Biochemist: The starting design is a nanobody against a bacterial PIN domain-containing protein.

Target sequence: MNVVYDTNVILDVLLQRQPFDIESARIMNFVEAGSIGGYLCATTLTNIHYIVTRTYSVKQSLDGIQRLLRIFDIAPVNRIVLENAAQSKFADFEDAVLYESAKFMDADAIVTRNIRDFKLALLPVYTPRELSMIFAEPGSENE

Starting nanobody: EVQLVESGGGLVQAGGSLRLSCVASGITNHFIRMAWYRQPPGNERDWVATIWAVFPFYADSVKGRFTVSRDNAKNTLYLQMNSLEPEDTATYYCWDKEYDIWGQGTLVTVSS

Backbone model:
């Protein structure tokens, strides 16, 4: 299962933003374990650098980014993604870019705590808790 | 019920290496926040390293020498200790923040 992680899912962990940080941490651990094929939109990494640098330091920001790159793959942001995002009806351009990047790579889902911002998406969108429950349910491995 | 069991301690010469393990039982989910602490003889427990989600953090005194890691399939937290110094002599404990439980500790002795 290939899932694109929204920027805030990562930031909730890095900035320890309660109450969201625990479930976000759990679903990130699924990527490290290989249970989920985790992807980050390329713009997520630049946003993390900006926000974490302002909050902590450049060194902590780059250390976090290097760790993310060892664990996550990157959903591309190319001309087609940007053109489609700019023509979309998403309220937030950054969310449109993330969605179009997910579509471009044929992702199975997006995970975000801002489900309302993705109501126009034509692929599954889960909260961190909902995604965690998919992998916690008993029975078959088919989720 | 969650239990933590440390192992891998022992006597090692300065400059040597050891790998500590912390095996968790009774956990059905992946570890979220776990840490290594150490207690030198006659002193309080000092923080060594933390793994928070996928992100490792280290005390300044061990940066570049120690590596914390996790094997989720084995429910095991590791501490790889390289370039050991006599000042690293302590009982090492693992701690799980979510359950607020400690292991029994494993003794590391670094001789000159």
């Amino acid at each position: 299962m290939n899932v694109v992680y929204d920027t805030n899912v990562i930031l909730d962990v890095l900035l320890q933003r309660q109450p969201f940080d625990i479930e976000s941490a759990r679903i990130m651990n699924f990527v490290e374990a290989g249970s989920i094929g985790g992807y980050l939109c390329a713009t997520t990494l630049t946003n993390i650098h900006y926000i974490v640098t302002r909050t902590y330091s450049v060194k902590q920001s780059l250390d976090g980014i290097q760790r993310l790159l060892r664990i996550f793959d990157i959903a591309p942001v190319n001309r087609i993604v940007l053109e489609n995002a700019a023509q979309s009806k998403f309220a937030d351009f950054e969310d449109a870019v993330l969605y179009e990047s997910a579509k471009f790579m044929d992702a199975d889902a997006i995970v975000t705590r801002n489900i309302r911002d993705f109501k126009l998406a034509l692929l599954p969108v889960y909260t961190p808790r909902e995604l965690s429950m998919i992998f916690a349910e008993p029975g078959s491995e088919n989720e | 019920e969650v239990q933590l069991v440390e192992s891998g301690g022992g006597l090692v010469q300065a400059g040597g290496s050891l790998r500590l393990s912390c095996v968790a039982s009774g956990i059905t989910n992946h570890f979220i926040r776990m840490a290594w602490y150490r207690q030198p003889p006659g002193n309080e427990r000092d923080w060594v390293a933390t793994i928070w989600a996928v992100f490792p953090f280290y005390a300044d005194s061990v940066k570049g020498r120690f590596t914390v890691s996790r094997d989720n399939a084995k429910n095991t937290l590791y501490l790889q200790m390289n370039s050991l110094e006599p000042e690293d002599t302590a009982t090492y404990y693992c701690w799980d923040k979510e359950y607020d439980i400690w292991g029994q500790g494993t003794l590391v002795t670094v001789s000159s």

How does it sit?

Structural biologist: Every structure and effect here comes from prediction, so real binding may differ. Numbering is sequential, without an antibody scheme. The nanobody lies across a mostly helical surface. In CDR2, W52 covers target V13, Q16, D21, I22 and A25, while V54 and F55 meet a hydrophobic patch including target L14, M28, L68 and I71. In CDR1, I32 rests on target A25 and R26. Framework R70 forms a salt bridge with target E32.

Biochemist: For the opening round, up, down or flat: how does the binder mutation I32P affect binding?

Structural biologist: Sharply down, in the prediction. Isoleucine lies against target A25 and R26, whereas the proline variant finds no reliable pose. Proline restricts the backbone and lacks an amide hydrogen, so it may distort CDR1.

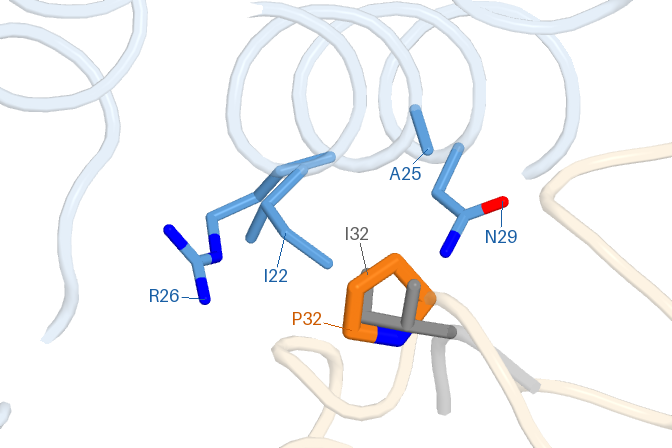
I32P near target I22, A25, R26 and N29, with the old side chain gray, the new one orange and target residues blue. The close-ups each come from a single predicted structure, whose polar contacts are dashed; the text follows the consensus of the predictions, so the two can differ.

Biochemist: What's the verdict on N29E with I32P?

Structural biologist: Unfavourable, with much weaker predicted binding. Binder N29 only grazes target R26 in the baseline, and the variant again has no dependable pose. Proline does that alone, so we learn little about the glutamate.

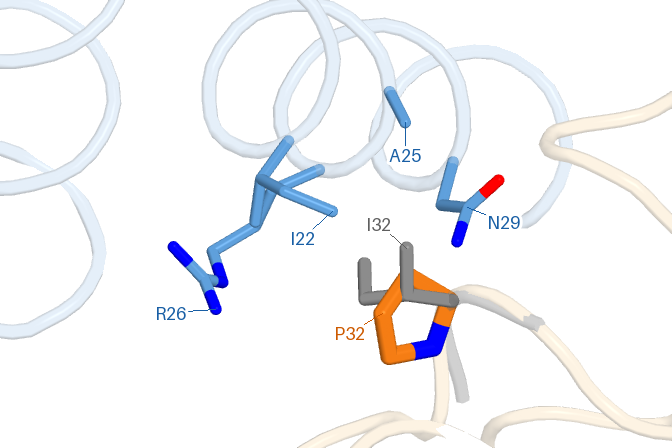
I32P, overlaid on the baseline pose, near target I22, A25, R26 and N29.

Biochemist: Does W52V push affinity up or down?

Structural biologist: Up, as modelled, making this the new baseline. Tryptophan touches five target residues and hydrogen-bonds to the V13 backbone; valine touches only V13. But binder R33 now makes a salt bridge to target D21 and a hydrogen bond to Q16, and binder I32 reaches target I22. The bulky ring may have been keeping those neighbours from their partners.

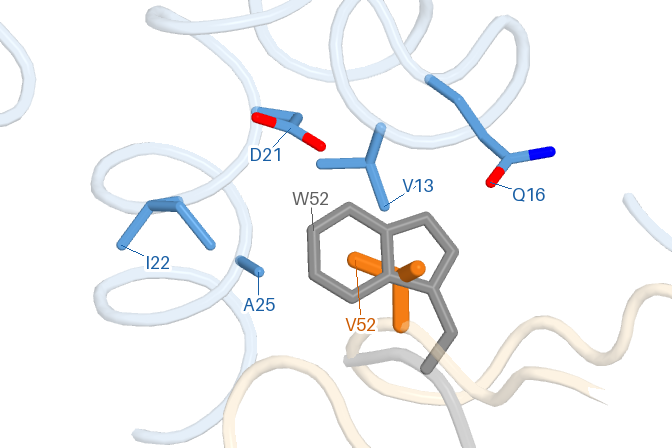
W52V beside target V13, Q16, D21, I22 and A25.

Biochemist: Is F57N enhancing, neutral or detrimental?

Structural biologist: Strongly detrimental to predicted affinity. This CDR2 phenylalanine packs against target L14 and Q16, while asparagine merely brushes Q16 and Q60. Binder R33 also loses its hydrogen bond to Q16. A small polar group is probably poor cover for the leucine.

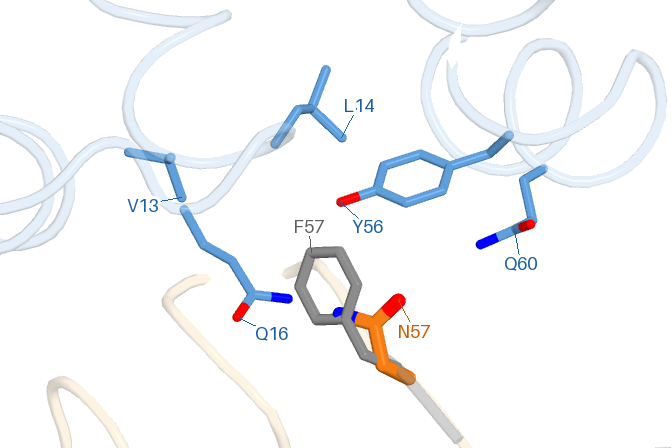
F57N among target V13, L14, Q16, Y56 and Q60.

Biochemist: Up, down or flat for I32P plus F57W?

Structural biologist: Down, by the prediction. Tryptophan keeps phenylalanine's contacts with target L14 and Q16, and proline touches target I22, A25 and R26, but binder R70 loses its salt bridge. Proline is the suspect given its history, though tryptophan's share is unknown.

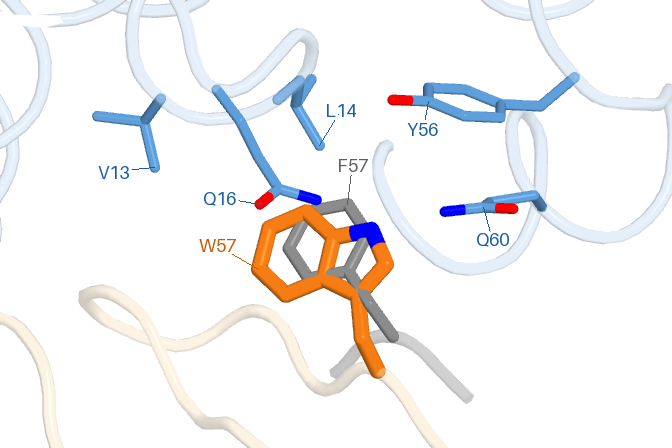
F57W among target V13, L14, Q16, Y56 and Q60.

Biochemist: What's the verdict on V54I with Y99R?

Structural biologist: Favourable: predicted binding improves, and both join the baseline. Valine contacts target I71 and hydrogen-bonds through the backbone to R67. Isoleucine keeps both and adds packing on M28, R67 and L68, although binder R33 lets go of target Q16. Position 99, in CDR3, has no consistent contact either way. Fuller hydrophobic packing is the likely explanation, but the mutations aren't separated.

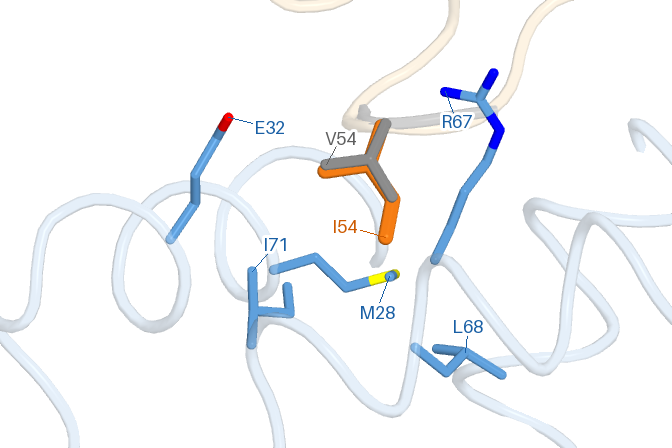
V54I beside target M28, E32, R67, L68 and I71.

Biochemist: Which way do I32P and V52L push affinity?

Structural biologist: Down, in the model. Leucine adds target A25 to valine's V13 contact, and proline also adds A25. Binder N72 gains a hydrogen bond to target E32, while binder R33 leaves target I22. The contacts don't explain the decline; a proline penalty could be masking leucine's effect.

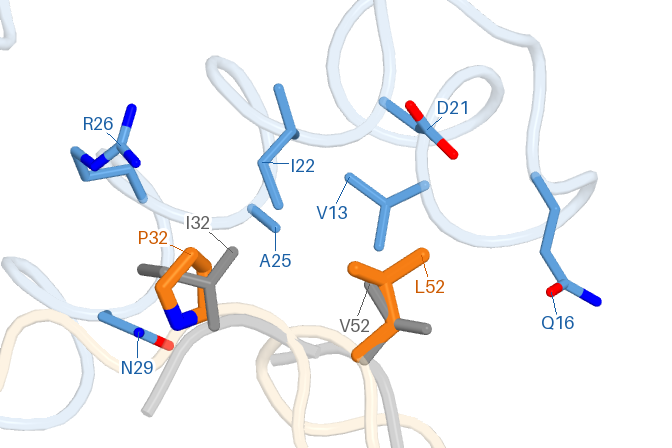
I32P and V52L near target V13, D21, I22, A25 and R26.

Biochemist: Classify F57N on the current baseline: enhancing, neutral or detrimental?

Structural biologist: Detrimental to predicted binding. Asparagine now hydrogen-bonds to target Q60, and binder T28 to target E143. However, the ring's packing on target L14 and Q16 disappears, as does that of binder F55 on target R67. The new polar bonds apparently don't repay the loss.

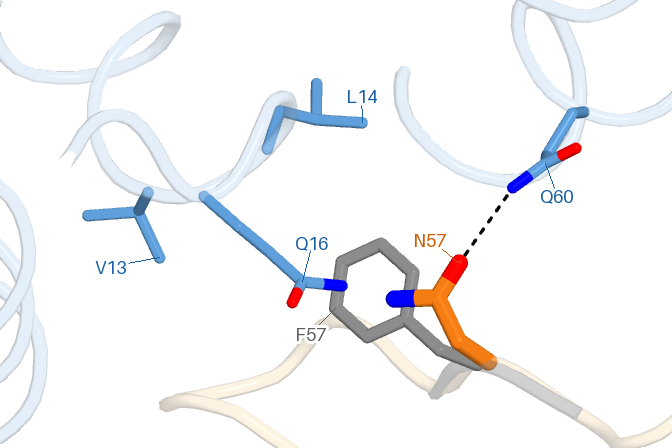
F57N near target V13, L14, Q16 and Q60.

Biochemist: Up, down or flat for F55Y with F57I?

Structural biologist: Down, as computed. Binder F55 nestles among target V13, L14, M28, G64, R67 and L68. Tyrosine retains only L14 and G64, and hydrogen-bonds to the Q60 backbone, so its hydroxyl may draw the ring out of the hydrophobic pocket. Isoleucine at 57 trades target L14 for Y56. Either mutation could be responsible.

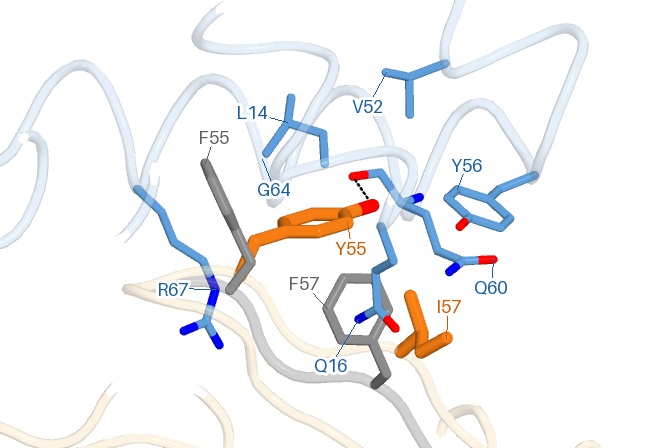
F55Y and F57I near target L14, Q16, Y56, Q60, G64 and R67.

Biochemist: And the verdict on I54L with F57L?

Structural biologist: Very unfavourable, with far weaker binding expected. Leucine at 54 keeps its hold on target R67 but loses M28, L68 and I71, suggesting that the position of the branch matters. Leucine at 57 also swaps target L14 for Y56. With both hydrophobic contacts disturbed, I can't divide the blame.

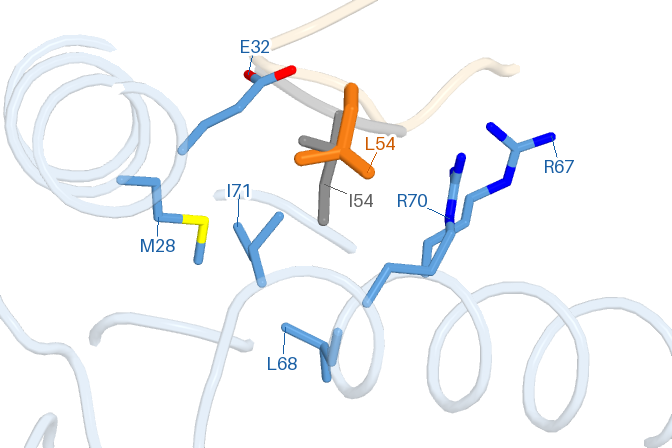
I54L beside target M28, E32, R67, L68 and I71.

Biochemist: I'd welcome your opinion on whether F55I pushes affinity up or down.

Structural biologist: Neither direction, the prediction suggests, so the baseline stays. Isoleucine keeps target V13, L14 and R67 while losing M28, G64 and L68, and binder I54 also loses L68. The contacts don't explain that tolerance, though a nonpolar group against V13 and L14 may be enough.

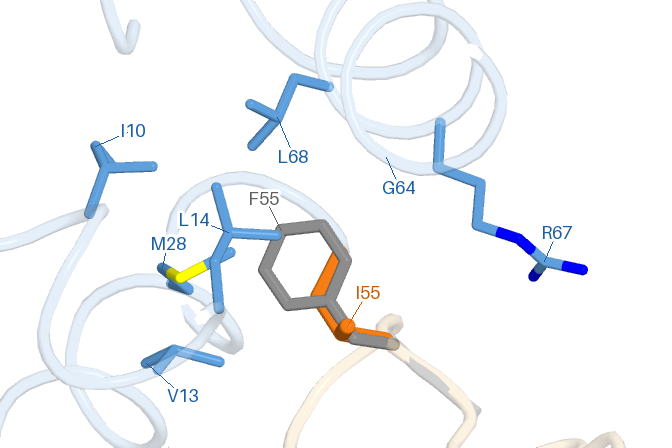
F55I among target V13, L14, M28, G64, R67 and L68.

Biochemist: How would you classify N29E with V52L?

Structural biologist: Enhancing for predicted affinity, and both are carried forward. Binder N29 has no stable partner, whereas glutamate packs against target R26 and forms a salt bridge with it. Leucine extends from target V13 to D21 and A25, perhaps filling space without tryptophan's crowding. Both plausibly help, though neither is tested alone. Each appeared earlier in a weaker variant containing I32P, which shows how a companion mutation can mislead.

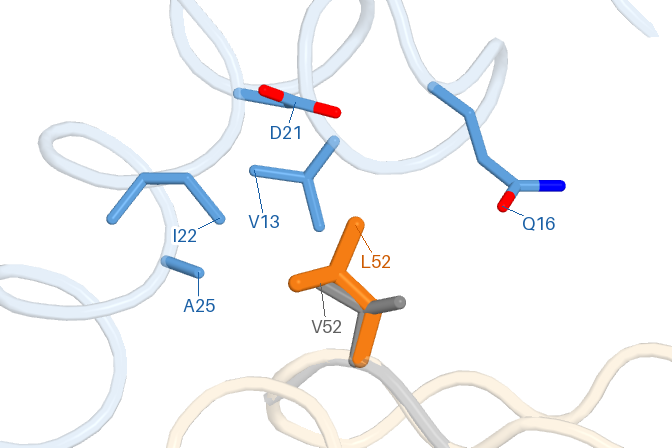
V52L beside target V13, Q16, D21, I22 and A25.

Biochemist: Up, down or flat: what does L52K do?

Structural biologist: Down, in the model. Lysine gains a salt bridge with target D21 and a hydrogen bond to Q16, but abandons leucine's packing on V13 and A25. Binder I32 also shifts from target I22 to A25. Since binder R33 already pairs with D21, a second positive charge may add too little to replace the nonpolar contact.

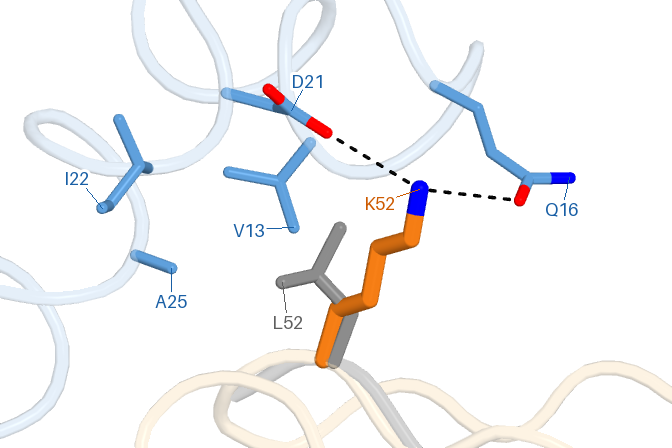
L52K beside target V13, Q16, D21, I22 and A25.

Biochemist: What's the verdict on P56I with E98N?

Structural biologist: Unfavourable, with a large predicted loss. Isoleucine rests on target R67 just as proline does. In CDR3, glutamate packs against target I22, while asparagine only skims I22 and R26. Those changes seem too small to explain the drop. Proline may help shape CDR2, or the negative charge may suit nearby target R26.

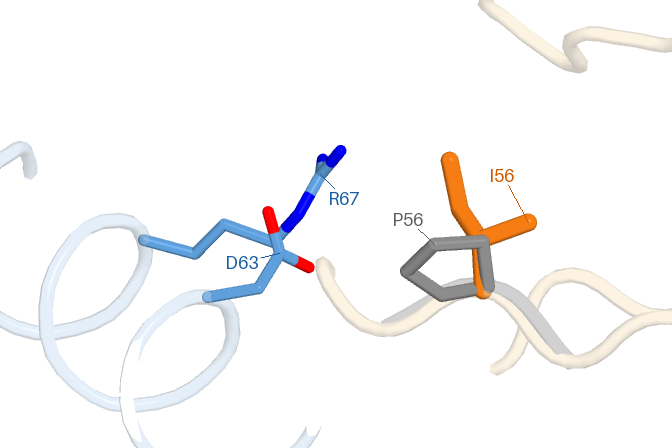
P56I near target D63 and R67.

Biochemist: Do I32Y and R33K push affinity up or down?

Structural biologist: Far down, as predicted. Tyrosine leaves target I22 and lies on A25, R26 and N29. Lysine preserves the salt bridge to target D21 and touches I22. Meanwhile binder E29 stops packing on target R26, and binder F31 loses its backbone hydrogen bond to target N29. The larger ring may displace CDR1, though lysine could contribute too.

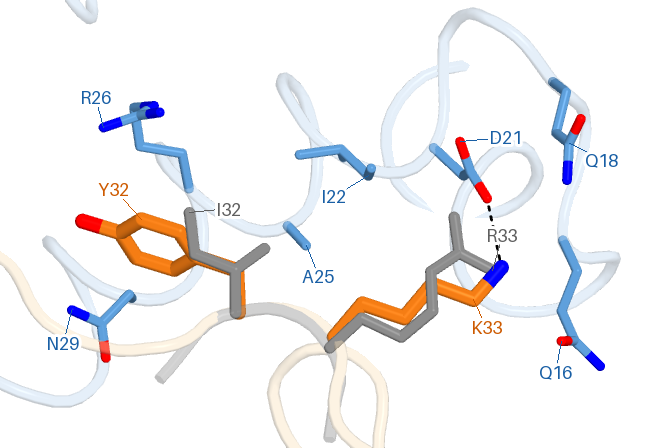
I32Y and R33K near target D21, I22, A25, R26 and N29.

Biochemist: Classify I32P with F57I: enhancing, neutral or detrimental?

Structural biologist: Heavily detrimental in the prediction. Proline adds target A25, but binder E29 moves from target R26 toward N29, F30 and A33, losing its salt bridge. Binder R70 loses its bridge as well, and isoleucine at 57 keeps target Q16 without L14. CDR1 seems to rearrange while CDR2 loses packing.

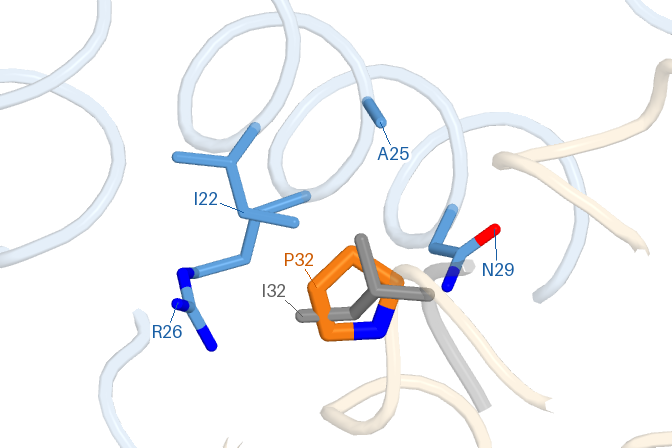
I32P near target I22, A25, R26 and N29.

Biochemist: Up, down or flat for F31L with I32P?

Structural biologist: Down, as modelled. Binder F31 makes a backbone hydrogen bond to target N29, which leucine hardly reaches; binder H30 takes up such a bond instead. Proline again touches target I22, A25 and R26. That shift fits an altered CDR1 backbone, though leucine's own effect is unresolved.

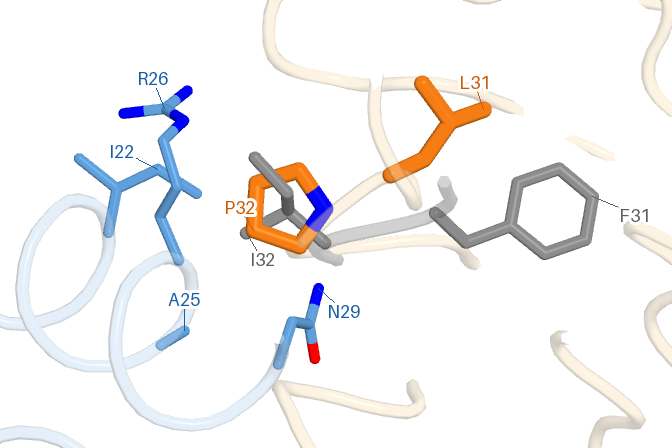
F31L and I32P near target I22, A25, R26 and N29.

Biochemist: Which design comes out best overall?

Structural biologist: The one carrying N29E, W52L, V54I and Y99R. Its interface is confidently modelled, and its predicted binding is far better than the starting design's.

Final nanobody: EVQLVESGGGLVQAGGSLRLSCVASGITEHFIRMAWYRQPPGNERDWVATILAIFPFYADSVKGRFTVSRDNAKNTLYLQMNSLEPEDTATYYCWDKERDIWGQGTLVTVSS

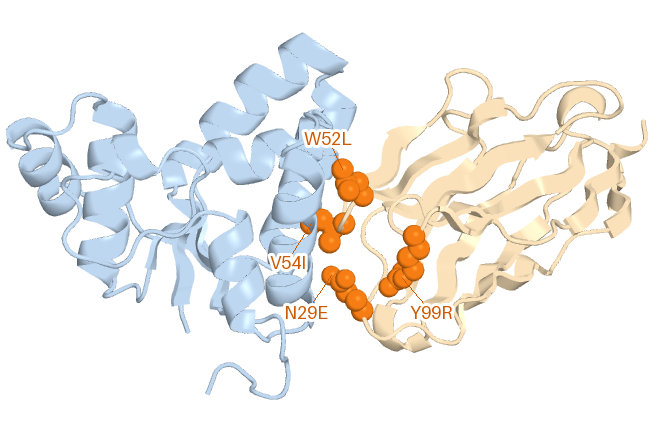
The final complex, with the target pale blue, the binder pale orange and side chains that differ from the start as orange spheres.

Biochemist: So what does this target want from a binder?

Structural biologist: The predictions favour a hydrophobic CDR2 with charge pairs around it. Binder position 52 suits a modest aliphatic side chain against target V13, with valine beating tryptophan and leucine beating lysine. Isoleucine at 54 fits target M28, L68 and I71. Position 55 takes phenylalanine or isoleucine against target V13 and L14, and phenylalanine at 57 covers target L14 and Q16.

Around that core, binder E29, R33 and R70 pair with target R26, D21 and E32 respectively, and binder I32 packs on target I22 and R26. Binder F31, P56 and E98 look worth keeping, though each changes only alongside another mutation, and R99 has no demonstrated role.

The predictions argue against proline at binder position 32, asparagine at 57 and tryptophan or lysine at 52. Less certainly, they disfavour tyrosine at 32 or 55, leucine at 54 and aliphatic replacements at 57. On this surface, a new hydrogen bond or salt bridge is not expected to help if it costs hydrophobic packing.